Changes to a minibinder against a DUF3284 protein

The target was a DUF3284 domain-containing protein from an Erysipelotrichia bacterium.

Target sequence: MLKYEKVLNVSASDFYNTVLLSIIAEIKQATGKTVTIADLKNGYKYKNNIKRNGKWVEGSVNIRRPILNKEIVTTLTVLKSSYEMKYIIEKISEDSIKVTHIQTSPVSDGFINSLLFKNRTNKRFKDIEKYIKQTGKKETE

Starting binder sequence: MSFYTKDIYLPLFLEEIQGINEGVDRALKNAKSKGEKKRIKKAGRKIVKALNKAQDDLLDALS

Backbone model:
């Protein structure tokens, strides 16, 4: 299990909805289908193609347990391996949250992989926070 | 809006890194001197750093 948490200066709703919108973008890229946030309920599933060892193989993503503004859980299945990606969102104030990203997989959680996971996840959180703040700025102009 | 796409590729990338580190560990077990062990460790860190940079650049291009 790999875990990273960070305090972000955005609302729980904005973070939650931004992650769901990025799932919708991935579904569009993977299947050509345009879906809405309302479509992303427990058990929503789509297929994607993943390149592994120079070959394209079929993967499947399942959205398992969205809890409004609090939790998003997805599972990627590729070949016989399963990878769970979880966001836990804890409200601190109207404009501040603690977000925890958890990856559960057969992958090693030793020092090197833990460091890479933390660095990549920290960059992801910063990029999401920046996106939210830039989107809010555009709407007020 | 490629945030979730990057989430999908992260565990797959970490599996590739694990394979590299397992190879480094095997080479270290066969090393015959402190000098050889030092060179193997350095080479392993260089490979991981280069792959991490390349993957990060690729994912940034998906924006």
């Amino acid at each position: 299990m790999l875990k990273y948490e960070k305090v972000l200066n955005v609302s729980a709703s904005d973070f939650y909805n931004t992650v769901l919108l990025s799932i919708i973008a991935e579904i569009k890229q993977a299947t050509g289908k345009t879906v809405t946030i309302a479509d992303l309920k427990n058990g929503y599933k789509y297929k994607n193609n993943i390149k592994r060892n120079g070959k394209w193989v079929e993967g499947s993503v399942n959205i398992r347990r969205p809890i409004l503004n609090k939790e998003i859980v997805t599972t990627l299945t590729v070949l016989k391996s399963s990878y769970e990606m979880k966001y836990i969102i804890e409200k601190i104030s109207e404009d501040s949250i603690k977000v925890t990203h958890i990856q559960t997989s057969p992958v090693s959680d030793g020092f090197i992989n833990s460091l890479l996971f933390k660095n990549r996840t920290n960059k992801r959180f910063k990029d999401i926070e920046k996106y939210i703040k830039q989107t809010g700025k555009k709407e007020t102009e | 809006m490629s945030f979730y796409t990057k989430d999908i590729y992260l565990p797959l990338f970490l599996e590739e890194i694990q394979g590299i580190n397992e190879g480094v560990d095997r080479a270290l077990k066969n090393a015959k001197s402190k000098g050889e062990k030092k060179r193997i460790k350095k080479a392993g860190r260089k490979i991981v750093k280069a792959l991490n940079k390349a993957q990060d650049d690729l994912l940034d291009a998906l924006s």

The structures and binding effects described here, however plausible, were predicted rather than measured.

1. Once E15V and N52Y were introduced into the starting binder, the predicted interaction weakened sharply. Glu15 had formed a salt bridge with target Arg52 and a hydrogen bond with target Tyr83, while binder Asn52 had hydrogen-bonded to target Arg120. The variant could not be placed reliably. Losing those polar bonds probably hurt, but neither change could be blamed alone.

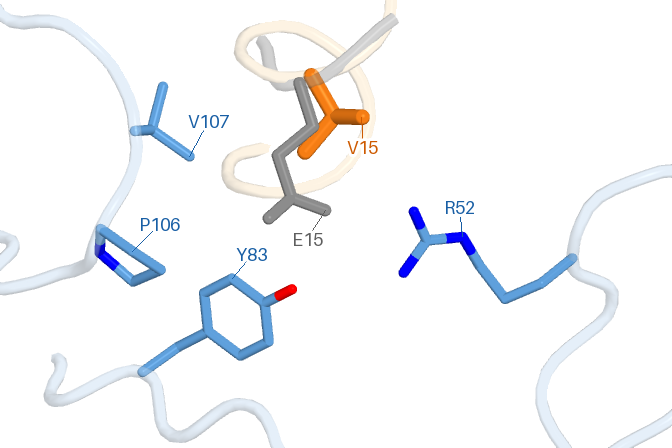
E15V laid onto the earlier pose, with the old side chain gray, the new one orange, and target Arg52, Tyr83, Pro106 and Val107 blue. Only one of the repeated predictions is pictured each time, with dashes for its possible hydrogen bonds; the text counts only contacts that most of the models share.

2. Our model suggested that Q55F made little difference to recognition of the target. The ring rested against target Arg120, as glutamine had, apparently exchanging one packing contact for a comparable one. The starting binder remained the current lead.

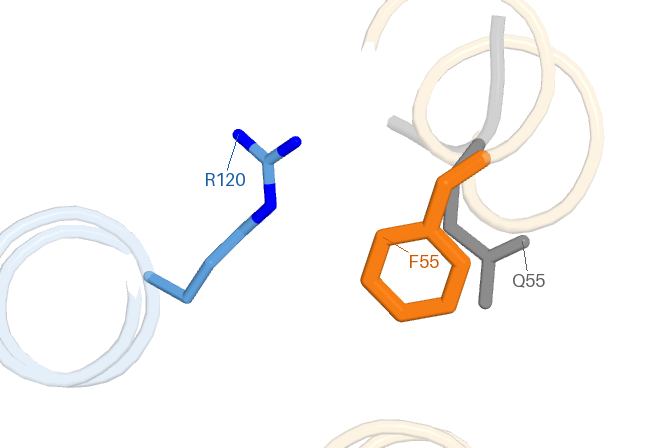
Q55F beside target Arg120.

3. With N21R, the complex was predicted to form far less readily. Asn21 had only grazed target Ile112, whereas arginine lay against both Ile112 and Asn113. Elsewhere, binder Phe3 lost contact with target Ser22 and Arg124, but other contacts appeared, leaving the size of the setback unexplained.

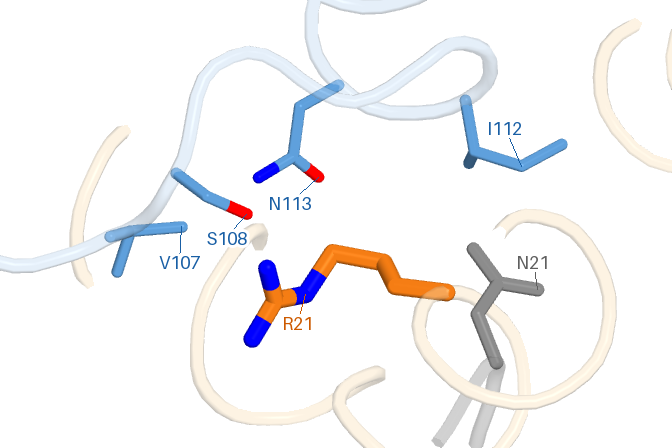
N21R with target Val107, Ser108, Ile112 and Asn113.

4. Once Q55D was introduced, the modelled interaction strengthened. Aspartate kept the packing against target Arg120 and added a salt bridge to it. Giving that positive side chain a negative partner probably explained the gain, and this variant became the current lead.

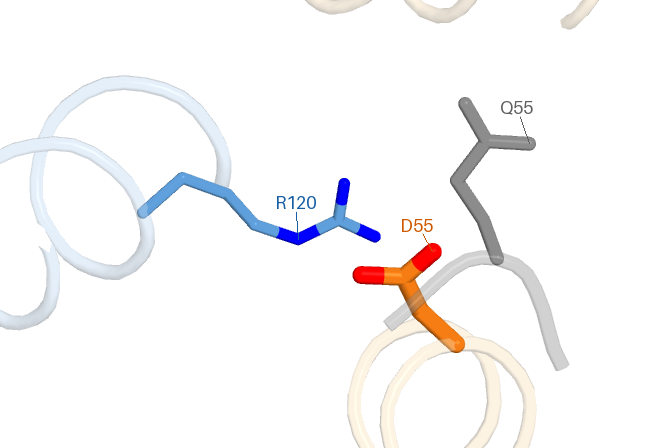
Q55D beside target Arg120.

5. Our model suggested that Y4R severely hindered recognition. Tyr4 had nestled against target Ser22, Ile23, Glu26 and Thr74, hydrogen-bonding to the threonine. Arginine merely brushed target Arg120, and the binder shifted position. A flexible, charged chain seemed a poor substitute for a ring offering both a flat surface and a hydroxyl.

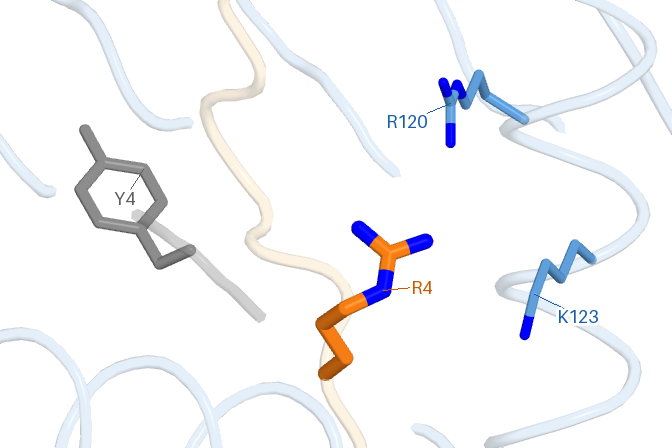
Y4R with target Arg120 and Lys123, the old binder laid onto the new pose.

6. With P11A, the complex was predicted to form more readily. Pro11 had touched target Tyr83 and Gln103, and alanine kept only Tyr83. Since proline lacks the backbone hydrogen that helices use for bonding, alanine may have relaxed the binder's first helix. Among several shifts elsewhere, binder Asp56 gained a salt bridge to target Arg120. The change was carried forward.

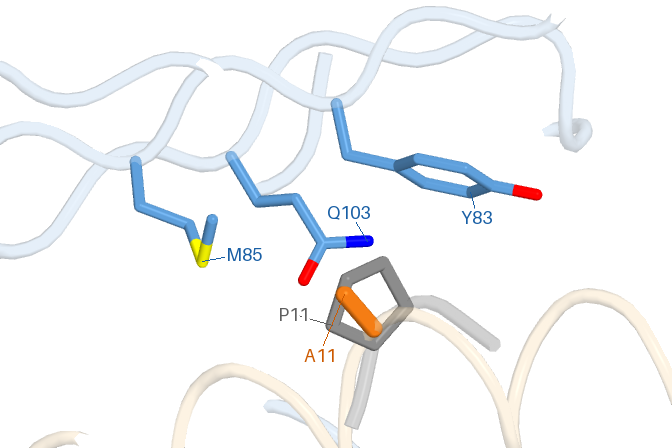
P11A with target Tyr83, Met85 and Gln103.

7. Once F3W and E15S were introduced, the computed interaction weakened. Tryptophan touched the same target residues as Phe3, including Ile128 and Tyr131. Serine still hydrogen-bonded to target Tyr83 but lost the salt bridge to target Arg52 and the contact with Val107. The missing charge was a plausible cause, although this trial did not separate it from the larger ring.

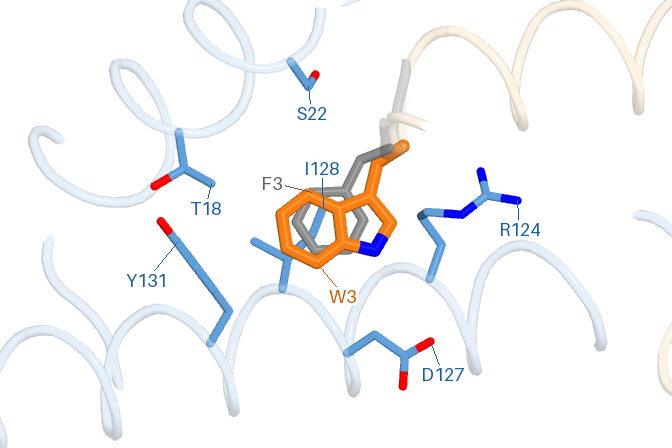
F3W among target Thr18, Ser22, Arg124, Asp127, Ile128 and Tyr131.

8. Our model suggested that I17V together with D55F enhanced recognition. Binder position 17 only skimmed the target before and after. Phe55 gave up the salt bridge but still lay against target Arg120, and binder Gln18 gained hydrogen bonds to target Ser108 and Asn113. Phenylalanine had brought no benefit in trial 2, so perhaps it suited the site once binder Asp56 supplied the charge, or perhaps valine was responsible. Both changes entered the current lead.

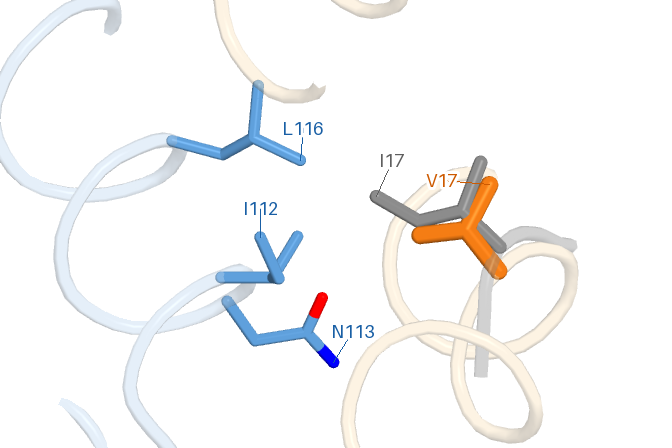
I17V with target Ile112, Asn113 and Leu116.

9. With D56H, the modelled complex formed far less readily. Histidine touched and hydrogen-bonded to target Arg120, but the aspartate's salt bridge was gone. With binder position 55 no longer acidic, a mostly neutral histidine probably left that arginine short of a countercharge.

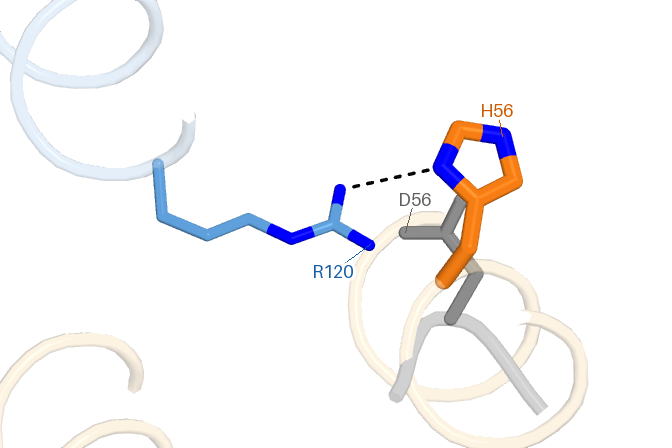
D56H beside target Arg120.

10. Once E15D and K41L were introduced, the predicted interaction stayed much the same. Aspartate lost the hydrogen bond to target Ser81 but preserved the bonds to target Arg52 and Tyr83, suggesting that charge mattered more than length. Leucine leaned on target Phe111, as lysine had. Neither change was kept.

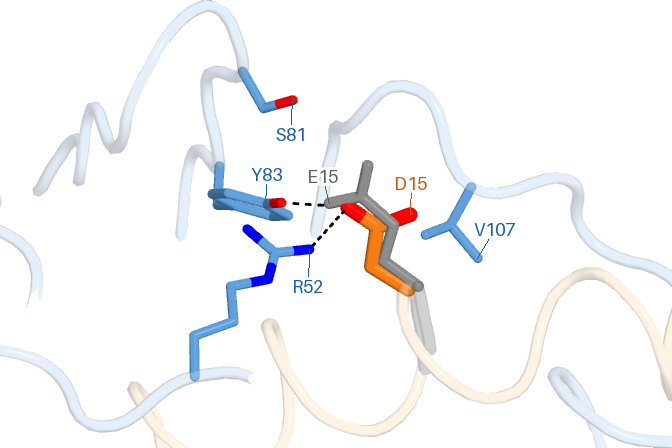
E15D with target Arg52, Ser81, Tyr83 and Val107.

11. Our model suggested that L14R with L51Q hindered recognition. Leu14 had sat among target Val107, Asn113, Leu116 and Phe117; arginine retained only Leu116 and added a hydrogen bond to target Gln103. Leu51 had also pressed against Leu116, which glutamine scarcely reached. This largely hydrophobic patch seemed to prefer nonpolar partners, though each change's share was unknown.

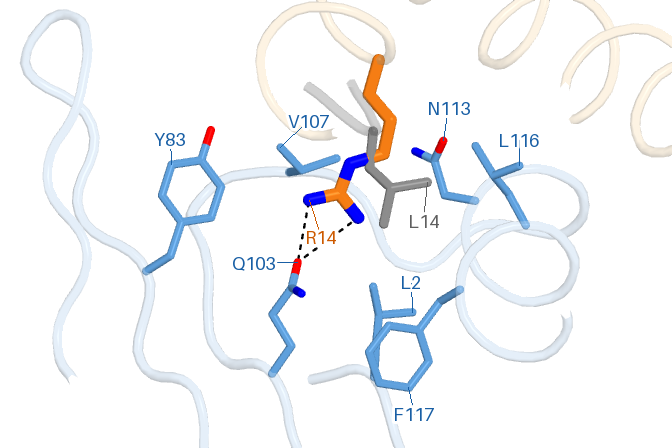
L14R with target residues including Gln103, Val107, Asn113, Leu116 and Phe117.

12. With Q18E, the complex was predicted to form about as readily. Glutamate, similar in shape to glutamine, still touched target Val107 and hydrogen-bonded to Ser108 and Asn113. It also reached the Ser108 backbone, but its charge found no salt bridge. The current lead stayed as it was.

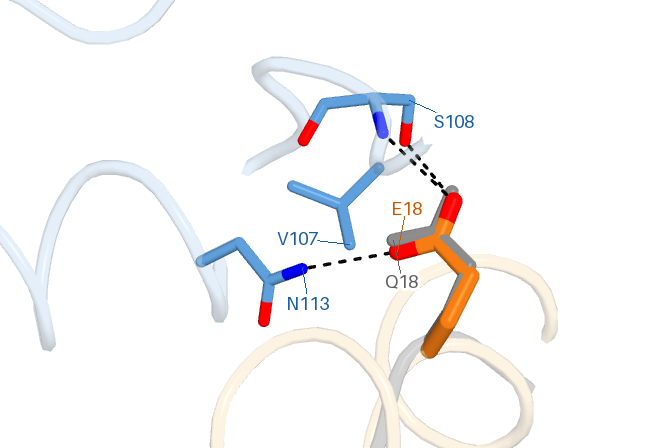
Q18E with target Val107, Ser108 and Asn113.

13. Once L28K was introduced, the computed interaction weakened greatly. Leu28 had rested on target Phe111, whereas lysine made no lasting contact. Losing hydrophobic packing may have contributed, but that contact had also vanished in trial 10 at no evident cost, so it was probably not the whole explanation.

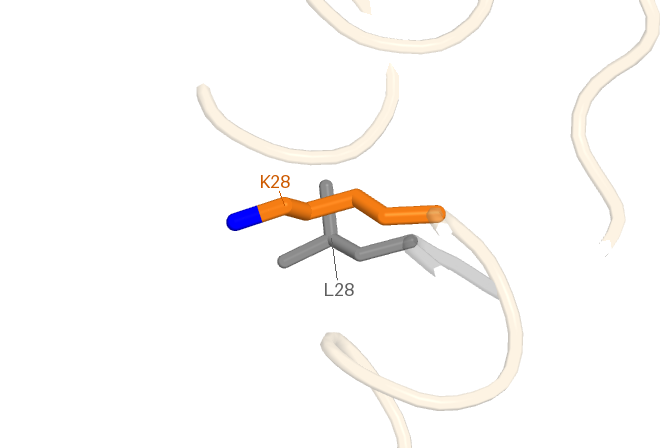
L28K, the old binder laid onto the new pose, with no target residue near enough to draw.

14. Our model suggested that I8A left recognition essentially unaffected. Isoleucine had touched target Glu26, and alanine touched target Met85 instead. The larger side chain appeared dispensable, but the change was not carried forward.

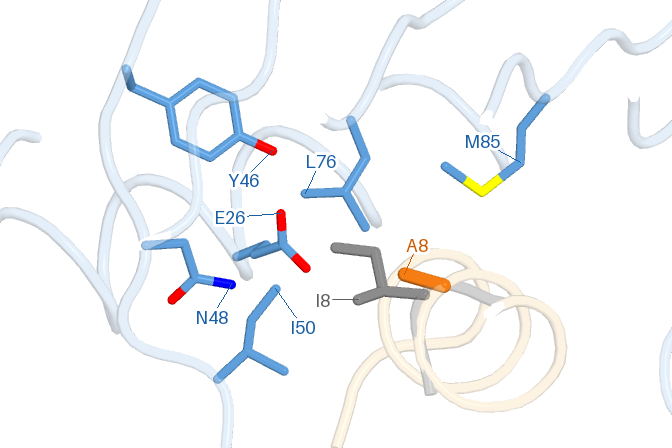
I8A with target Glu26, Tyr46, Asn48, Ile50, Leu76 and Met85.

15. With N21W, the predicted complex formed much less readily. In the current lead, Asn21 hydrogen-bonded to target Ser108 and to the backbone of Ile112 and Asn113. Tryptophan offered only packing, and nearby binder Gln18 lost its hydrogen bonds too. Together with N21R, this suggested that a small amide fitted here better than a bulky side chain.

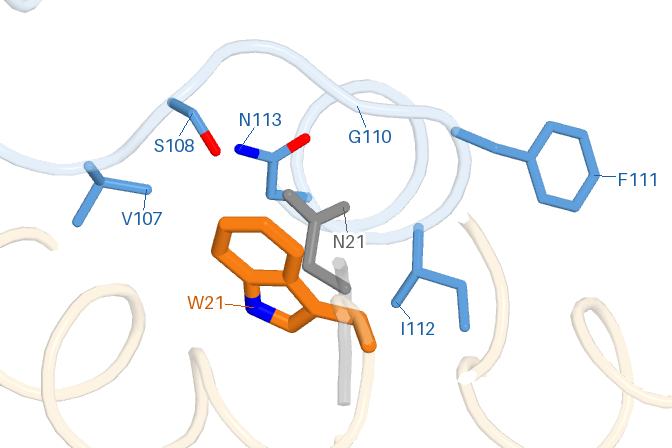
N21W with target Val107, Ser108, Gly110, Phe111, Ile112 and Asn113.

16. Once D56L was introduced, the modelled interaction weakened steeply. Leucine lay against target Arg120 but could not replace the salt bridge. As with histidine, contact without a negative charge appeared insufficient.

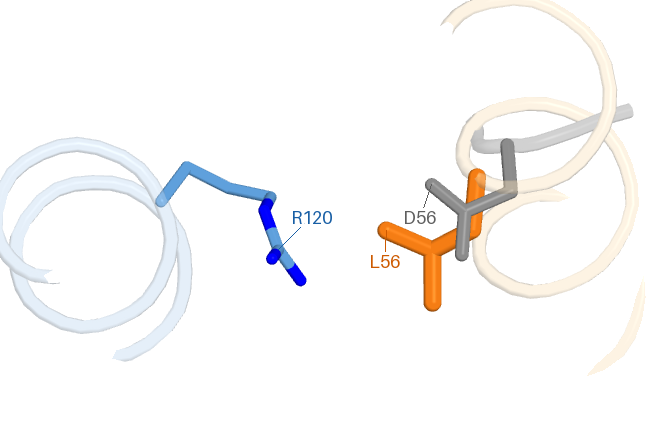
D56L beside target Arg120.

The best design overall came from trial 8 and was predicted to bind far better than the start. It carried P11A, I17V and Q55F, the last reached by way of aspartate.

Final binder sequence: MSFYTKDIYLALFLEEVQGINEGVDRALKNAKSKGEKKRIKKAGRKIVKALNKAFDDLLDALS

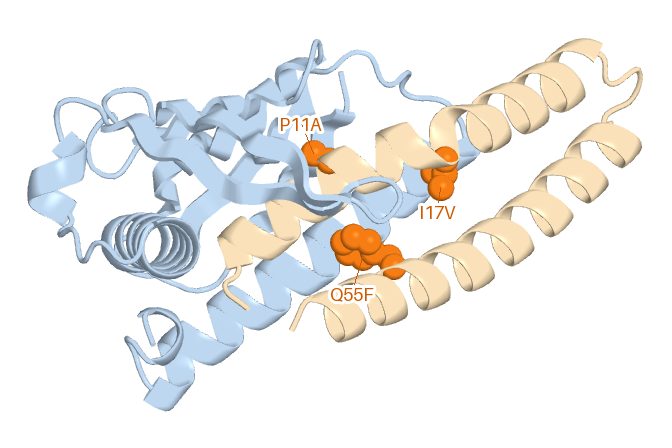
The final complex, with the target pale blue, the binder pale orange, and side chains that differ from the start as orange spheres.

For this target, the predictions favored acidic binder residues opposite its arginines: Asp56 for Arg120, and glutamate or aspartate at position 15 for Arg52. They favored aromatic packing from binder Phe3 and Tyr4, and nonpolar side chains at binder positions 14, 28 and 51 against the surface around target Phe111, Leu116 and Phe117. Beside that surface, they preferred a compact, hydrogen-bonding Asn21 on the binder, with either glutamine or glutamate at position 18. Alanine was preferred to proline at binder position 11, position 8 tolerated a smaller side chain, and position 55 could meet target Arg120 with an acid or, alongside Asp56, a ring.

The clearest things to avoid in the binder were removing the charge at 56, adding bulk at 21, and placing arginine at 4 or lysine at 28. The preferences at positions 3, 14, 15 and 51 were less certain, because those residues were changed only alongside others.